The target is a Transposase IS200-like domain-containing protein from Candidatus Campbellbacteria.

Target sequence: MGRRKIIFENNQYYHIYNRGVDKRNIVSDDHDILRILESLEAFNTTDSIGSIYEYSFKKKNNQLGSPGPKLVEIVAFNILGNHYHLVLKQLIDRGISRFMQNFGAGYTKYFNEKYDRSGALFQGPFKAEHIDSDEYLNYVVAYVNGNHFVHRLGSRGPKWGMRSSLEQYIFDDKNKWQNKIFKCDTSMIRHRYKEGKDYLKQVEGIAKNIRIKRGKDDDLETRCPSDVD

Starting binder, the first working design: DLEDEFEEQIEDLIDQYGYDVAIVLLLLEIQLEDAEEENNEEEKEELIEDAEEDIEEVEEDFIEALENAIEEYEEEEEEDD

Modelled complex:
Amino acid sequence: MGRRKIIFENNQYYHIYNRGVDKRNIVSDDHDILRILESLEAFNTTDSIGSIYEYSFKKKNNQLGSPGPKLVEIVAFNILGNHYHLVLKQLIDRGISRFMQNFGAGYTKYFNEKYDRSGALFQGPFKAEHIDSDEYLNYVVAYVNGNHFVHRLGSRGPKWGMRSSLEQYIFDDKNKWQNKIFKCDTSMIRHRYKEGKDYLKQVEGIAKNIRIKRGKDDDLETRCPSDVD
Amino acid sequence: DLEDEFEEQIEDLIDQYGYDVAIVLLLLEIQLEDAEEENNEEEKEELIEDAEEDIEEVEEDFIEALENAIEEYEEEEEEDD
């Protein structure tokens, strides 16, 4: 009996993560980060889009039709040098599996072509954990938004803002930080906080507690095992 | 057109720079409040130095991105004659 895949249910939230093989970097510059974010936007549809190159070409030349329904709602993301975290809500049957399959394959092809590689980029199939309460959702979203604080990557990480959804939760003015990519659904979490600073304080507090806990018990199991490896 | 795309790119870079700096300063404020409560002056100095280094890196990244955008625009302009 091999390993079982979690069965994703519609309108449920999941923590999704993976890392590069042998802890290799999955991003090396801003273009790689932008390509990941473009892939998260482009592959979030029932439509077949082919490659990101084809999608980008059609978009630039105004040749995109109306997109099909979204597969998932993206609640949070963090892209670190050698791994990623997502919080996703499944919107349609098999939405997460379809979305992640296209994203993983598409980005691996891009990365391999750019860096003259072949073979797998990621360490096996993506990992998924069901988020089964509002309080746990609040915790996991904060962990994802502040994952770079957990790793002591400073207050910004590489090419800040574009690398995580944290800025979307802190700055509540969508029109002012416009990005050509996409907007996370922050509504389930952001309403709990009066100001973005209050949210950032919660994120930093959670990250600080994790750092202290890991410093005292190096073998302590966490829900984010990619951080241990 | 080409010029409009370039101007939008520059505006995006400026916006991102502003957000990056704002996050550094907000985080520093939170951390300084904790250090003050603990009456730890050495930690305060370290936090300020760390934030200054983060700001320098944000500035360097912004300048590099700006230089790259300018070079790309100039190359595309030559091809688009």

Every structure and every effect on binding described here is computed, taken from a structure prediction model's assessment of the interface, and none has been measured.

### Positions 27, 29 and 54

The first mutant combines p.Leu27Glu and p.Glu29Asp in helix 1 with p.Asp54Pro in helix 2. It is a far poorer predicted binder than the working design, which stays unchanged. Leu27 packs against the target's Phe149, Ser155, Leu200 and Glu204; Glu27 keeps only Glu204, a residue of like charge. Asp29 retains the salt bridge to target Lys197, whereas Pro54 loses the hydrogen bond that Asp54 makes to target Ser155. The binder also shifts on the target. Placing a negative charge beside Glu204 probably contributes, but the three swaps cannot be separated.

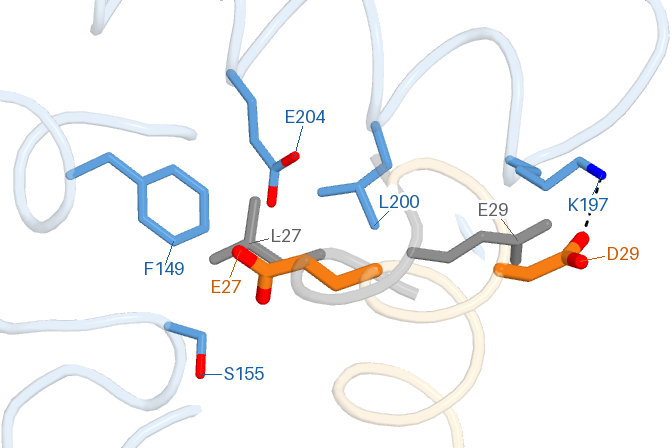
Close-up of p.Leu27Glu and p.Glu29Asp, with the old side chains in gray, the new ones in orange and target residues Phe149, Ser155, Lys197, Leu200 and Glu204 in blue. Throughout, dashed lines are the polar contacts of just the one model drawn; a bond that most other predictions lack is treated as absent in the text.

### Position 19

This mutant carries p.Tyr19Asn, in helix 1. The swap is predicted to be helpful, and Asn19 is carried forward into the working design. Tyr19 packs on the target's Phe171 and Lys176. Asn19 still packs on Phe171 and adds a hydrogen bond to target Glu167, replacing one that binder Gln16 gives up. Nearby, binder Asp15 gains hydrogen bonds to the backbone of target Lys176 and Trp177. A likely reason is that a compact polar side chain can serve both Phe171 and Glu167.

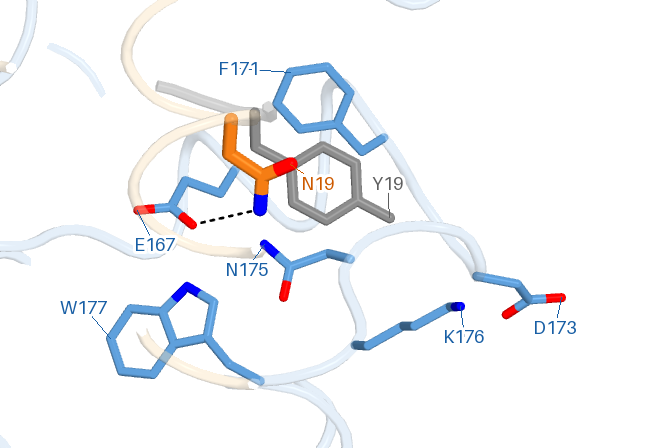
Close-up of p.Tyr19Asn with target residues Glu167, Phe171, Asp173, Asn175, Lys176 and Trp177.

### Position 19, a shorter polar residue

Here the new asparagine is replaced in turn, by p.Asn19Ser. The result is a predicted loss, so Asn19 stays. Ser19 still packs on target Phe171 but no longer hydrogen-bonds to Glu167. Gln16 of the binder takes up that bond again, while Asp15 loses its hydrogen bonds to the backbone of Lys176 and Trp177. Serine is probably too short to do asparagine's job here.

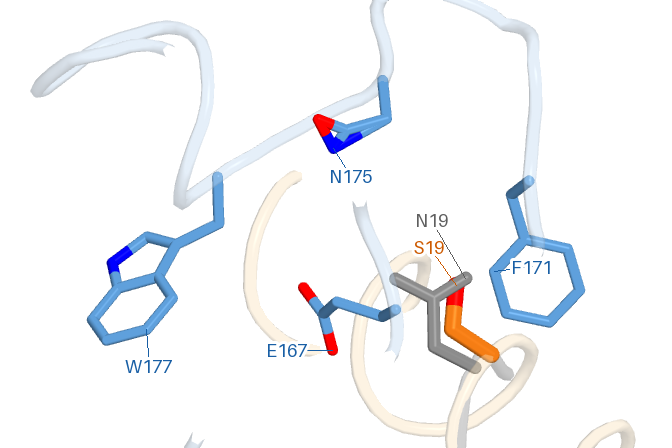
Close-up of p.Asn19Ser with target residues Glu167, Phe171, Asn175 and Trp177.

### Position 23

The next mutant has p.Ile23Pro, in the middle of helix 1. It is predicted to be severely harmful, and the working design is kept. Ile23 packs on the target's Ile170 and Phe171; with Pro23, the model finds no placement of the binder that it trusts, so there are no new contacts to compare. Proline disrupts the regular hydrogen bonding of a helix, which plausibly matters more here than the lost side chain.

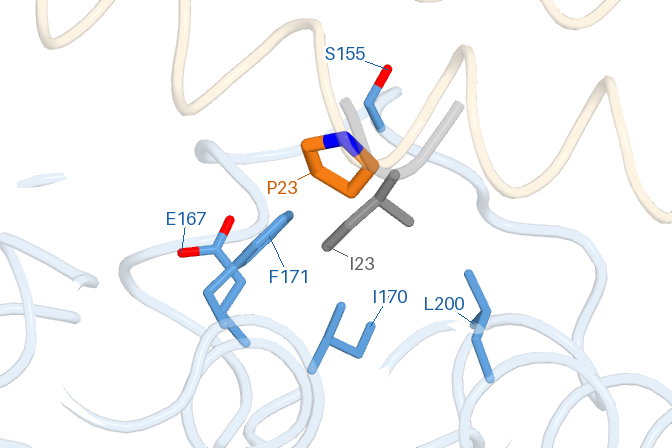
Close-up of p.Ile23Pro with target residues Ser155, Glu167, Ile170, Phe171 and Leu200.

### Position 58

In helix 2, p.Val58Gln exchanges a small nonpolar side chain for a longer polar one. The swap is predicted to be harmless, neither gain nor loss, and is not carried forward. Val58 packs on target Arg156, while Gln58 holds no lasting contact with the target. This single contact therefore seems to contribute little.

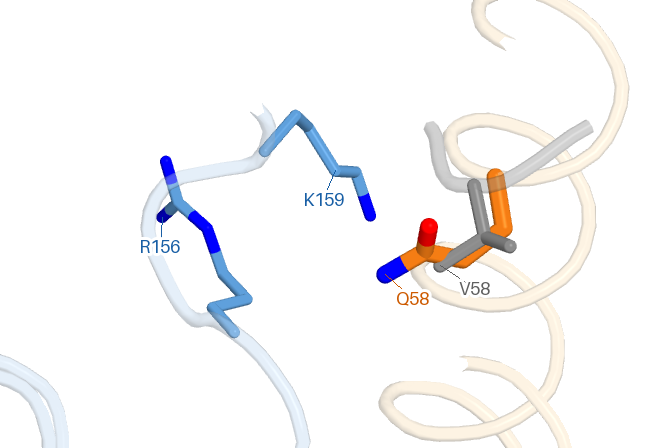
Close-up of p.Val58Gln with target residues Arg156 and Lys159.

### Position 30

The swap p.Ile30Tyr puts an aromatic ring in helix 1. The mutant is a poorer predicted binder, and Ile30 remains. Ile30 packs on the target's Lys197, Leu200 and Lys201. Tyr30 keeps both lysines and hydrogen-bonds to the backbone of Lys197, but leaves Leu200, which binder Ile23 and Leu27 now contact instead. Binder Glu33 loses its salt bridge to Lys197, and Glu29 its packing there. The larger side chain probably disturbs its neighbours more than its new bond repays.

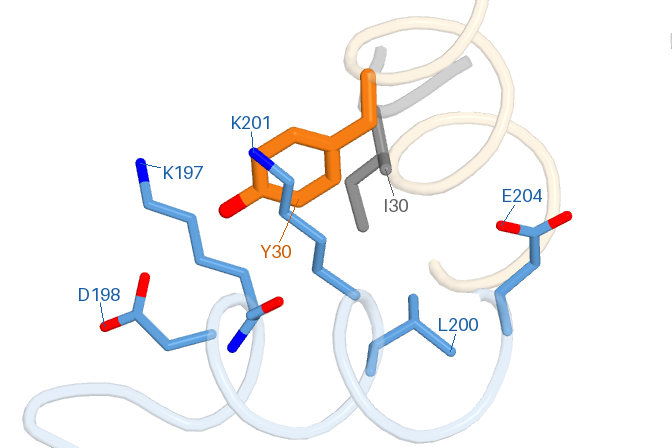
Close-up of p.Ile30Tyr with target residues Lys197, Asp198, Leu200, Lys201 and Glu204.

### Position 16

This mutant tests p.Gln16Met in helix 1. No real change is predicted, and Gln16 is retained. Both side chains pack on target Trp177, and binder Tyr17 picks up a hydrogen bond to target Asp30 without visible benefit. Glutamine and methionine are similar in length and both uncharged, which may be why they are interchangeable here.

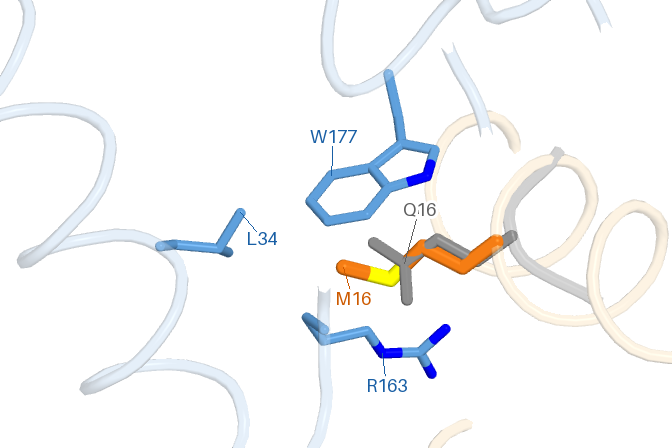
Close-up of p.Gln16Met with target residues Leu34, Arg163 and Trp177.

### Position 64

The swap p.Glu64Gln removes a negative charge from helix 2. Its predicted effect is neutral, and the working design stands. Glu64 forms a salt bridge with target Lys159; Gln64 has no lasting contact. The lost charge pair apparently adds little to the modelled interface.

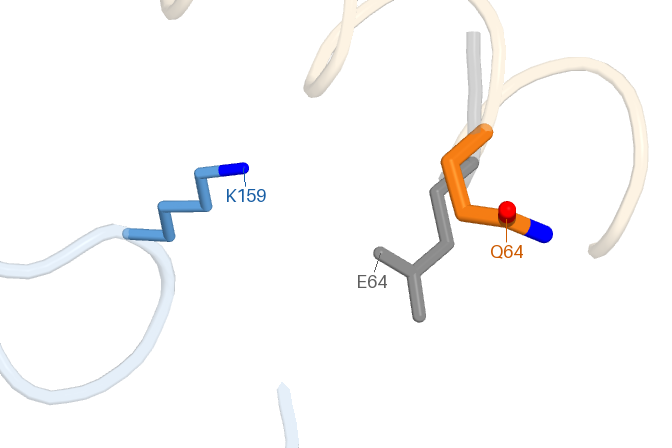
Close-up of p.Glu64Gln with target residue Lys159.

### Positions 27, 29 and 72

Three swaps come together: p.Leu27Tyr and p.Glu29Lys in helix 1, and p.Glu72Ile in helix 2. The mutant is predicted to be strongly harmful, and none of them is kept. Tyr27 still packs on the target's Phe149, Leu200 and Glu204, with a hydrogen bond to Glu204, but loses Ser155. Lys29 gives up the salt bridge to Lys197, and Ile72 the hydrogen bond to His31. Packing on Lys197 by binder Leu26 and Ile30 also disappears, as does Glu33's salt bridge. A positive charge facing Lys197 is a plausible part of the problem, though the grouping leaves each swap's share open.

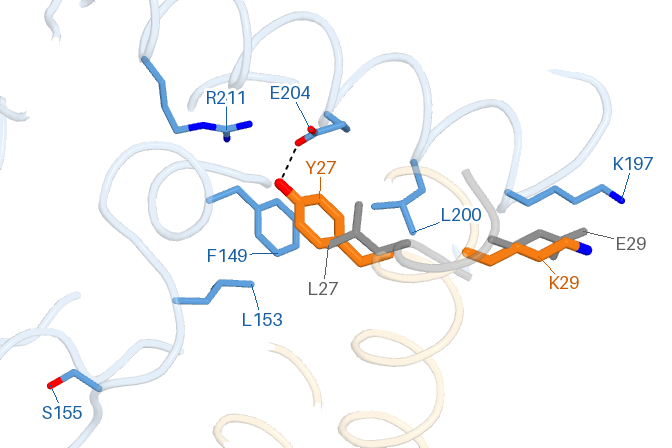
Close-up of p.Leu27Tyr and p.Glu29Lys with target residues Phe149, Leu153, Ser155, Lys197, Leu200, Glu204 and Arg211.

### Positions 5, 12 and 20

This mutant joins p.Glu5Ala, p.Asp12Tyr and p.Asp20Glu, all in helix 1. A large predicted loss follows, and the working design is unchanged. Glu5 has only marginal contact with target Lys60, and Ala5 has none. Asp12 packs on Trp177 and pairs with Lys180; Tyr12 keeps Trp177 and reaches Asp30, Leu34 and Arg163, but cannot replace the charge pair. Asp20 forms a salt bridge with Arg163 that Glu20 lacks in this pose. The binder shifts, and Asp15 loses its contacts with Lys176. The loss of charge pairing may contribute, but no single swap can be blamed.

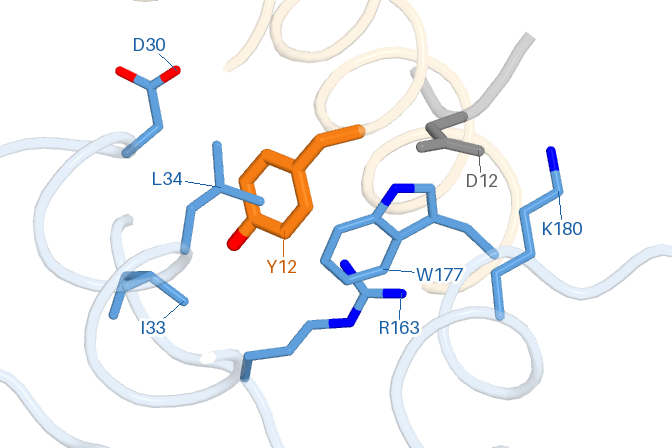
Close-up of p.Asp12Tyr with target residues Asp30, Ile33, Leu34, Arg163, Trp177 and Lys180.

### Positions 15, 31 and 80

The next group is p.Asp15Gln and p.Gln31Arg in helix 1, with p.Asp80Ala near the end of helix 2. Together they are a better predicted binder, and all three enter the working design. Asp15 already hydrogen-bonds to the backbone of target Lys176 and Trp177; Gln15 extends this to Lys174 and also packs on Asn175. Gln31 makes only slight contact with Glu204, whereas Arg31 forms a salt bridge with it and hydrogen-bonds to the backbone of Leu153, despite lying near Arg211. Position 80 touches nothing before or after. Opposite charges at Arg31 and Glu204 are a likely help, but the gain belongs to the group.

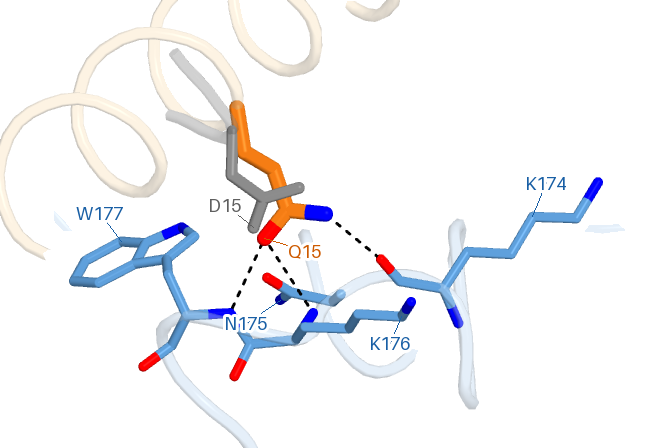
Close-up of p.Asp15Gln with target residues Lys174, Asn175, Lys176 and Trp177.

### Positions 15, 20 and 65

Here p.Gln15Leu and p.Asp20Glu in helix 1 are combined with p.Ala65Glu in helix 2. The mutant is a poorer predicted binder, so Gln15, Asp20 and Ala65 stay. Leu15 loses every hydrogen bond to the target backbone and merely grazes Asn175 and Trp177. Glu20 keeps the salt bridge to Arg156 but not the one to Arg163, and Glu65 lies near Asp30, a like charge. Leucine's inability to hydrogen-bond through its side chain probably matters, though the other swaps may share the loss.

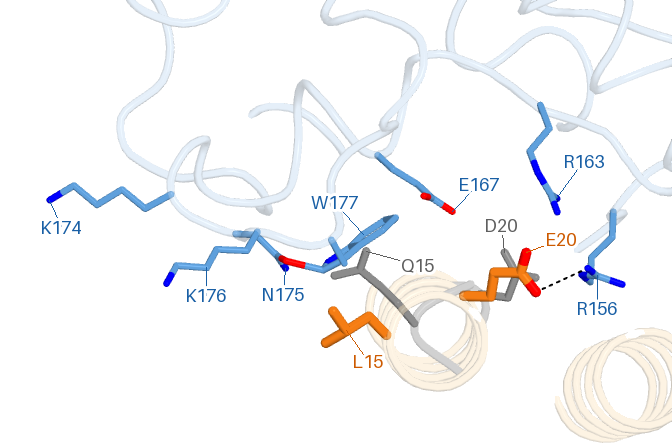
Close-up of p.Gln15Leu and p.Asp20Glu with target residues Arg156, Arg163, Glu167, Lys174, Asn175, Lys176 and Trp177.

### Positions 29, 57 and 61

This mutant has p.Glu29Thr in helix 1 plus p.Glu57Asp and p.Asp61Ser in helix 2. As a set they are predicted to be harmless, and they are not carried forward. Thr29 loses the packing and salt bridge with Lys197, and Ser61 the salt bridge with Arg156; position 57 has little contact either way. Other charge pairs around the site may cushion these losses.

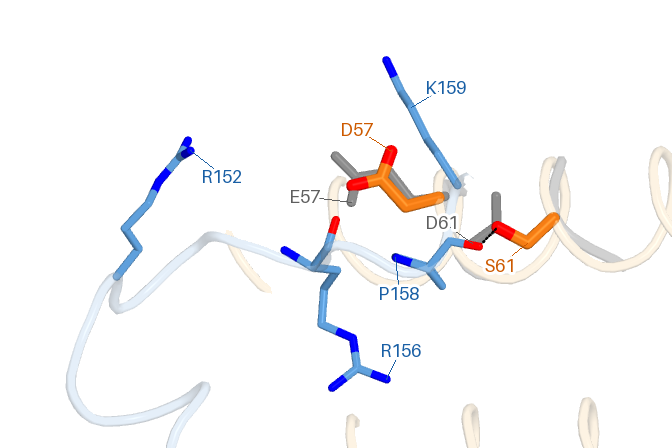
Close-up of p.Asp61Ser and p.Glu57Asp with target residues Arg152, Arg156, Pro158 and Lys159.

### Position 16, a charged residue

The swap p.Gln16Asp returns to helix 1. It is predicted to be severely harmful, and Gln16 remains. Gln16 packs on the target's Arg163 and Trp177, but Asp16 has only a faint contact with Trp177. The binder shifts, and Gln15 loses its hydrogen bond to the backbone of Lys174. Aspartate is shorter and charged, and so probably a poor partner for the tryptophan surface.

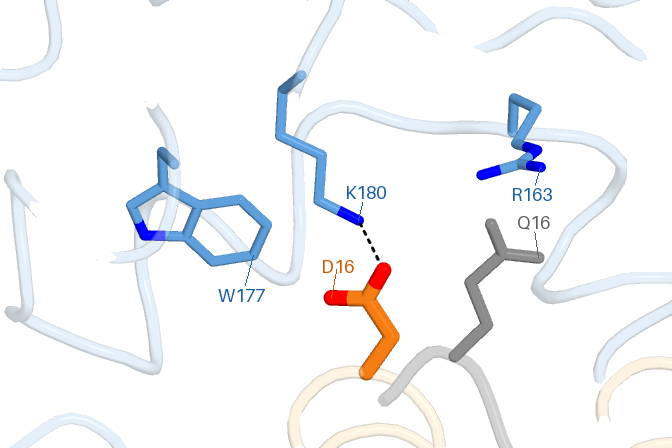
Close-up of p.Gln16Asp with target residues Arg163, Trp177 and Lys180.

### Position 19, a nonpolar residue

The swap p.Asn19Leu makes position 19 nonpolar. It brings a predicted loss, and Asn19 is kept. Leu19 packs on target Phe171 and Asn175 but lacks the hydrogen bond to Glu167, which Gln16 takes over. Gln15 meanwhile loses its hydrogen bond to the backbone of Lys176. Packing alone does not seem to be enough at this position.

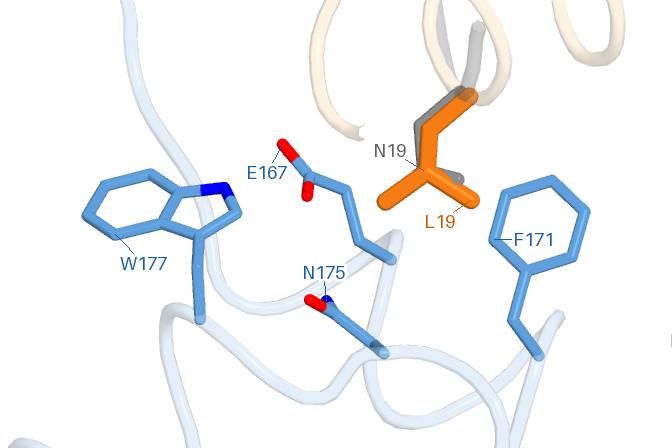
Close-up of p.Asn19Leu with target residues Glu167, Phe171, Asn175 and Trp177.

### Position 38

The mutant p.Glu38Gln neutralises a charge towards the end of helix 1. The prediction is essentially unchanged, and Glu38 stays. Glu38 forms a salt bridge with target Lys208, which Gln38 only just touches. Binder Asp34 also pairs with Lys208, which may explain the tolerance.

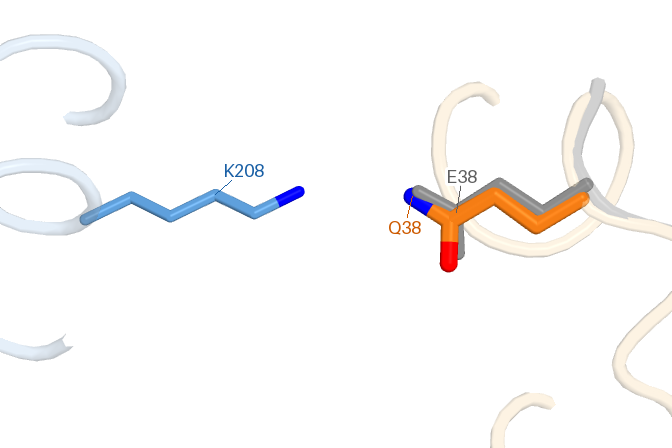
Close-up of p.Glu38Gln with target residue Lys208.

### The best design

The best design carries p.Tyr19Asn, p.Asp15Gln, p.Gln31Arg and p.Asp80Ala, and is a far better predicted binder than the starting one.

Final sequence: DLEDEFEEQIEDLIQQYGNDVAIVLLLLEIRLEDAEEENNEEEKEELIEDAEEDIEEVEEDFIEALENAIEEYEEEEEEAD

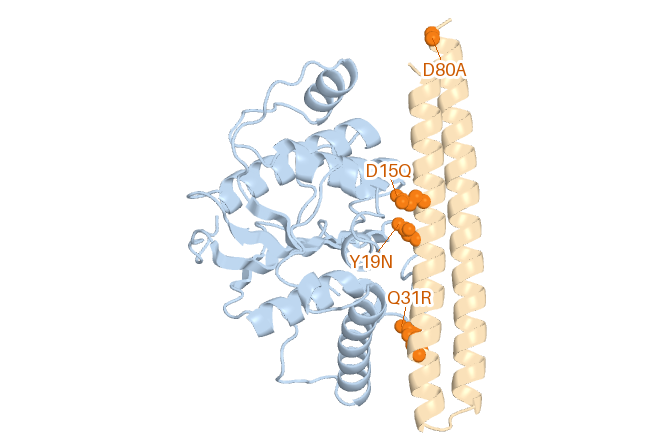
The whole final complex, with the target in pale blue, the binder in pale orange and the side chains that differ from the start as orange spheres.

### What this target wants from a binder

The predictions favor a binder whose first helix carries most of the interface. At its centre, Ile23 and Ile30 suit the nonpolar surface around Ile170, Phe171 and Leu200; proline at 23 and tyrosine at 30 are both predicted to be harmful. Leu27 belongs to the same surface, and glutamate or tyrosine there appears only in losing groups.

Position 19 favors asparagine, which joins packing on Phe171 to a hydrogen bond with Glu167; tyrosine, serine and leucine all fare worse. Position 16 needs an uncharged side chain that can lie on Trp177: glutamine and methionine serve equally, aspartate does not. At position 15, a long polar side chain that reaches the backbone from Lys174 to Trp177 looks best, although glutamine's gain and leucine's loss both come from grouped swaps. Arg31, opposite Glu204, carries the same doubt.

Acidic residues suit the target's lysines and arginines, yet single charge pairs at the edge, such as those of Glu38 and Glu64, seem dispensable. Helix 2 tolerates change at position 58 as well. What the predictions advise against is proline within the first helix, a charge against Trp177 and, more tentatively, like charges set against Glu204 or Lys197.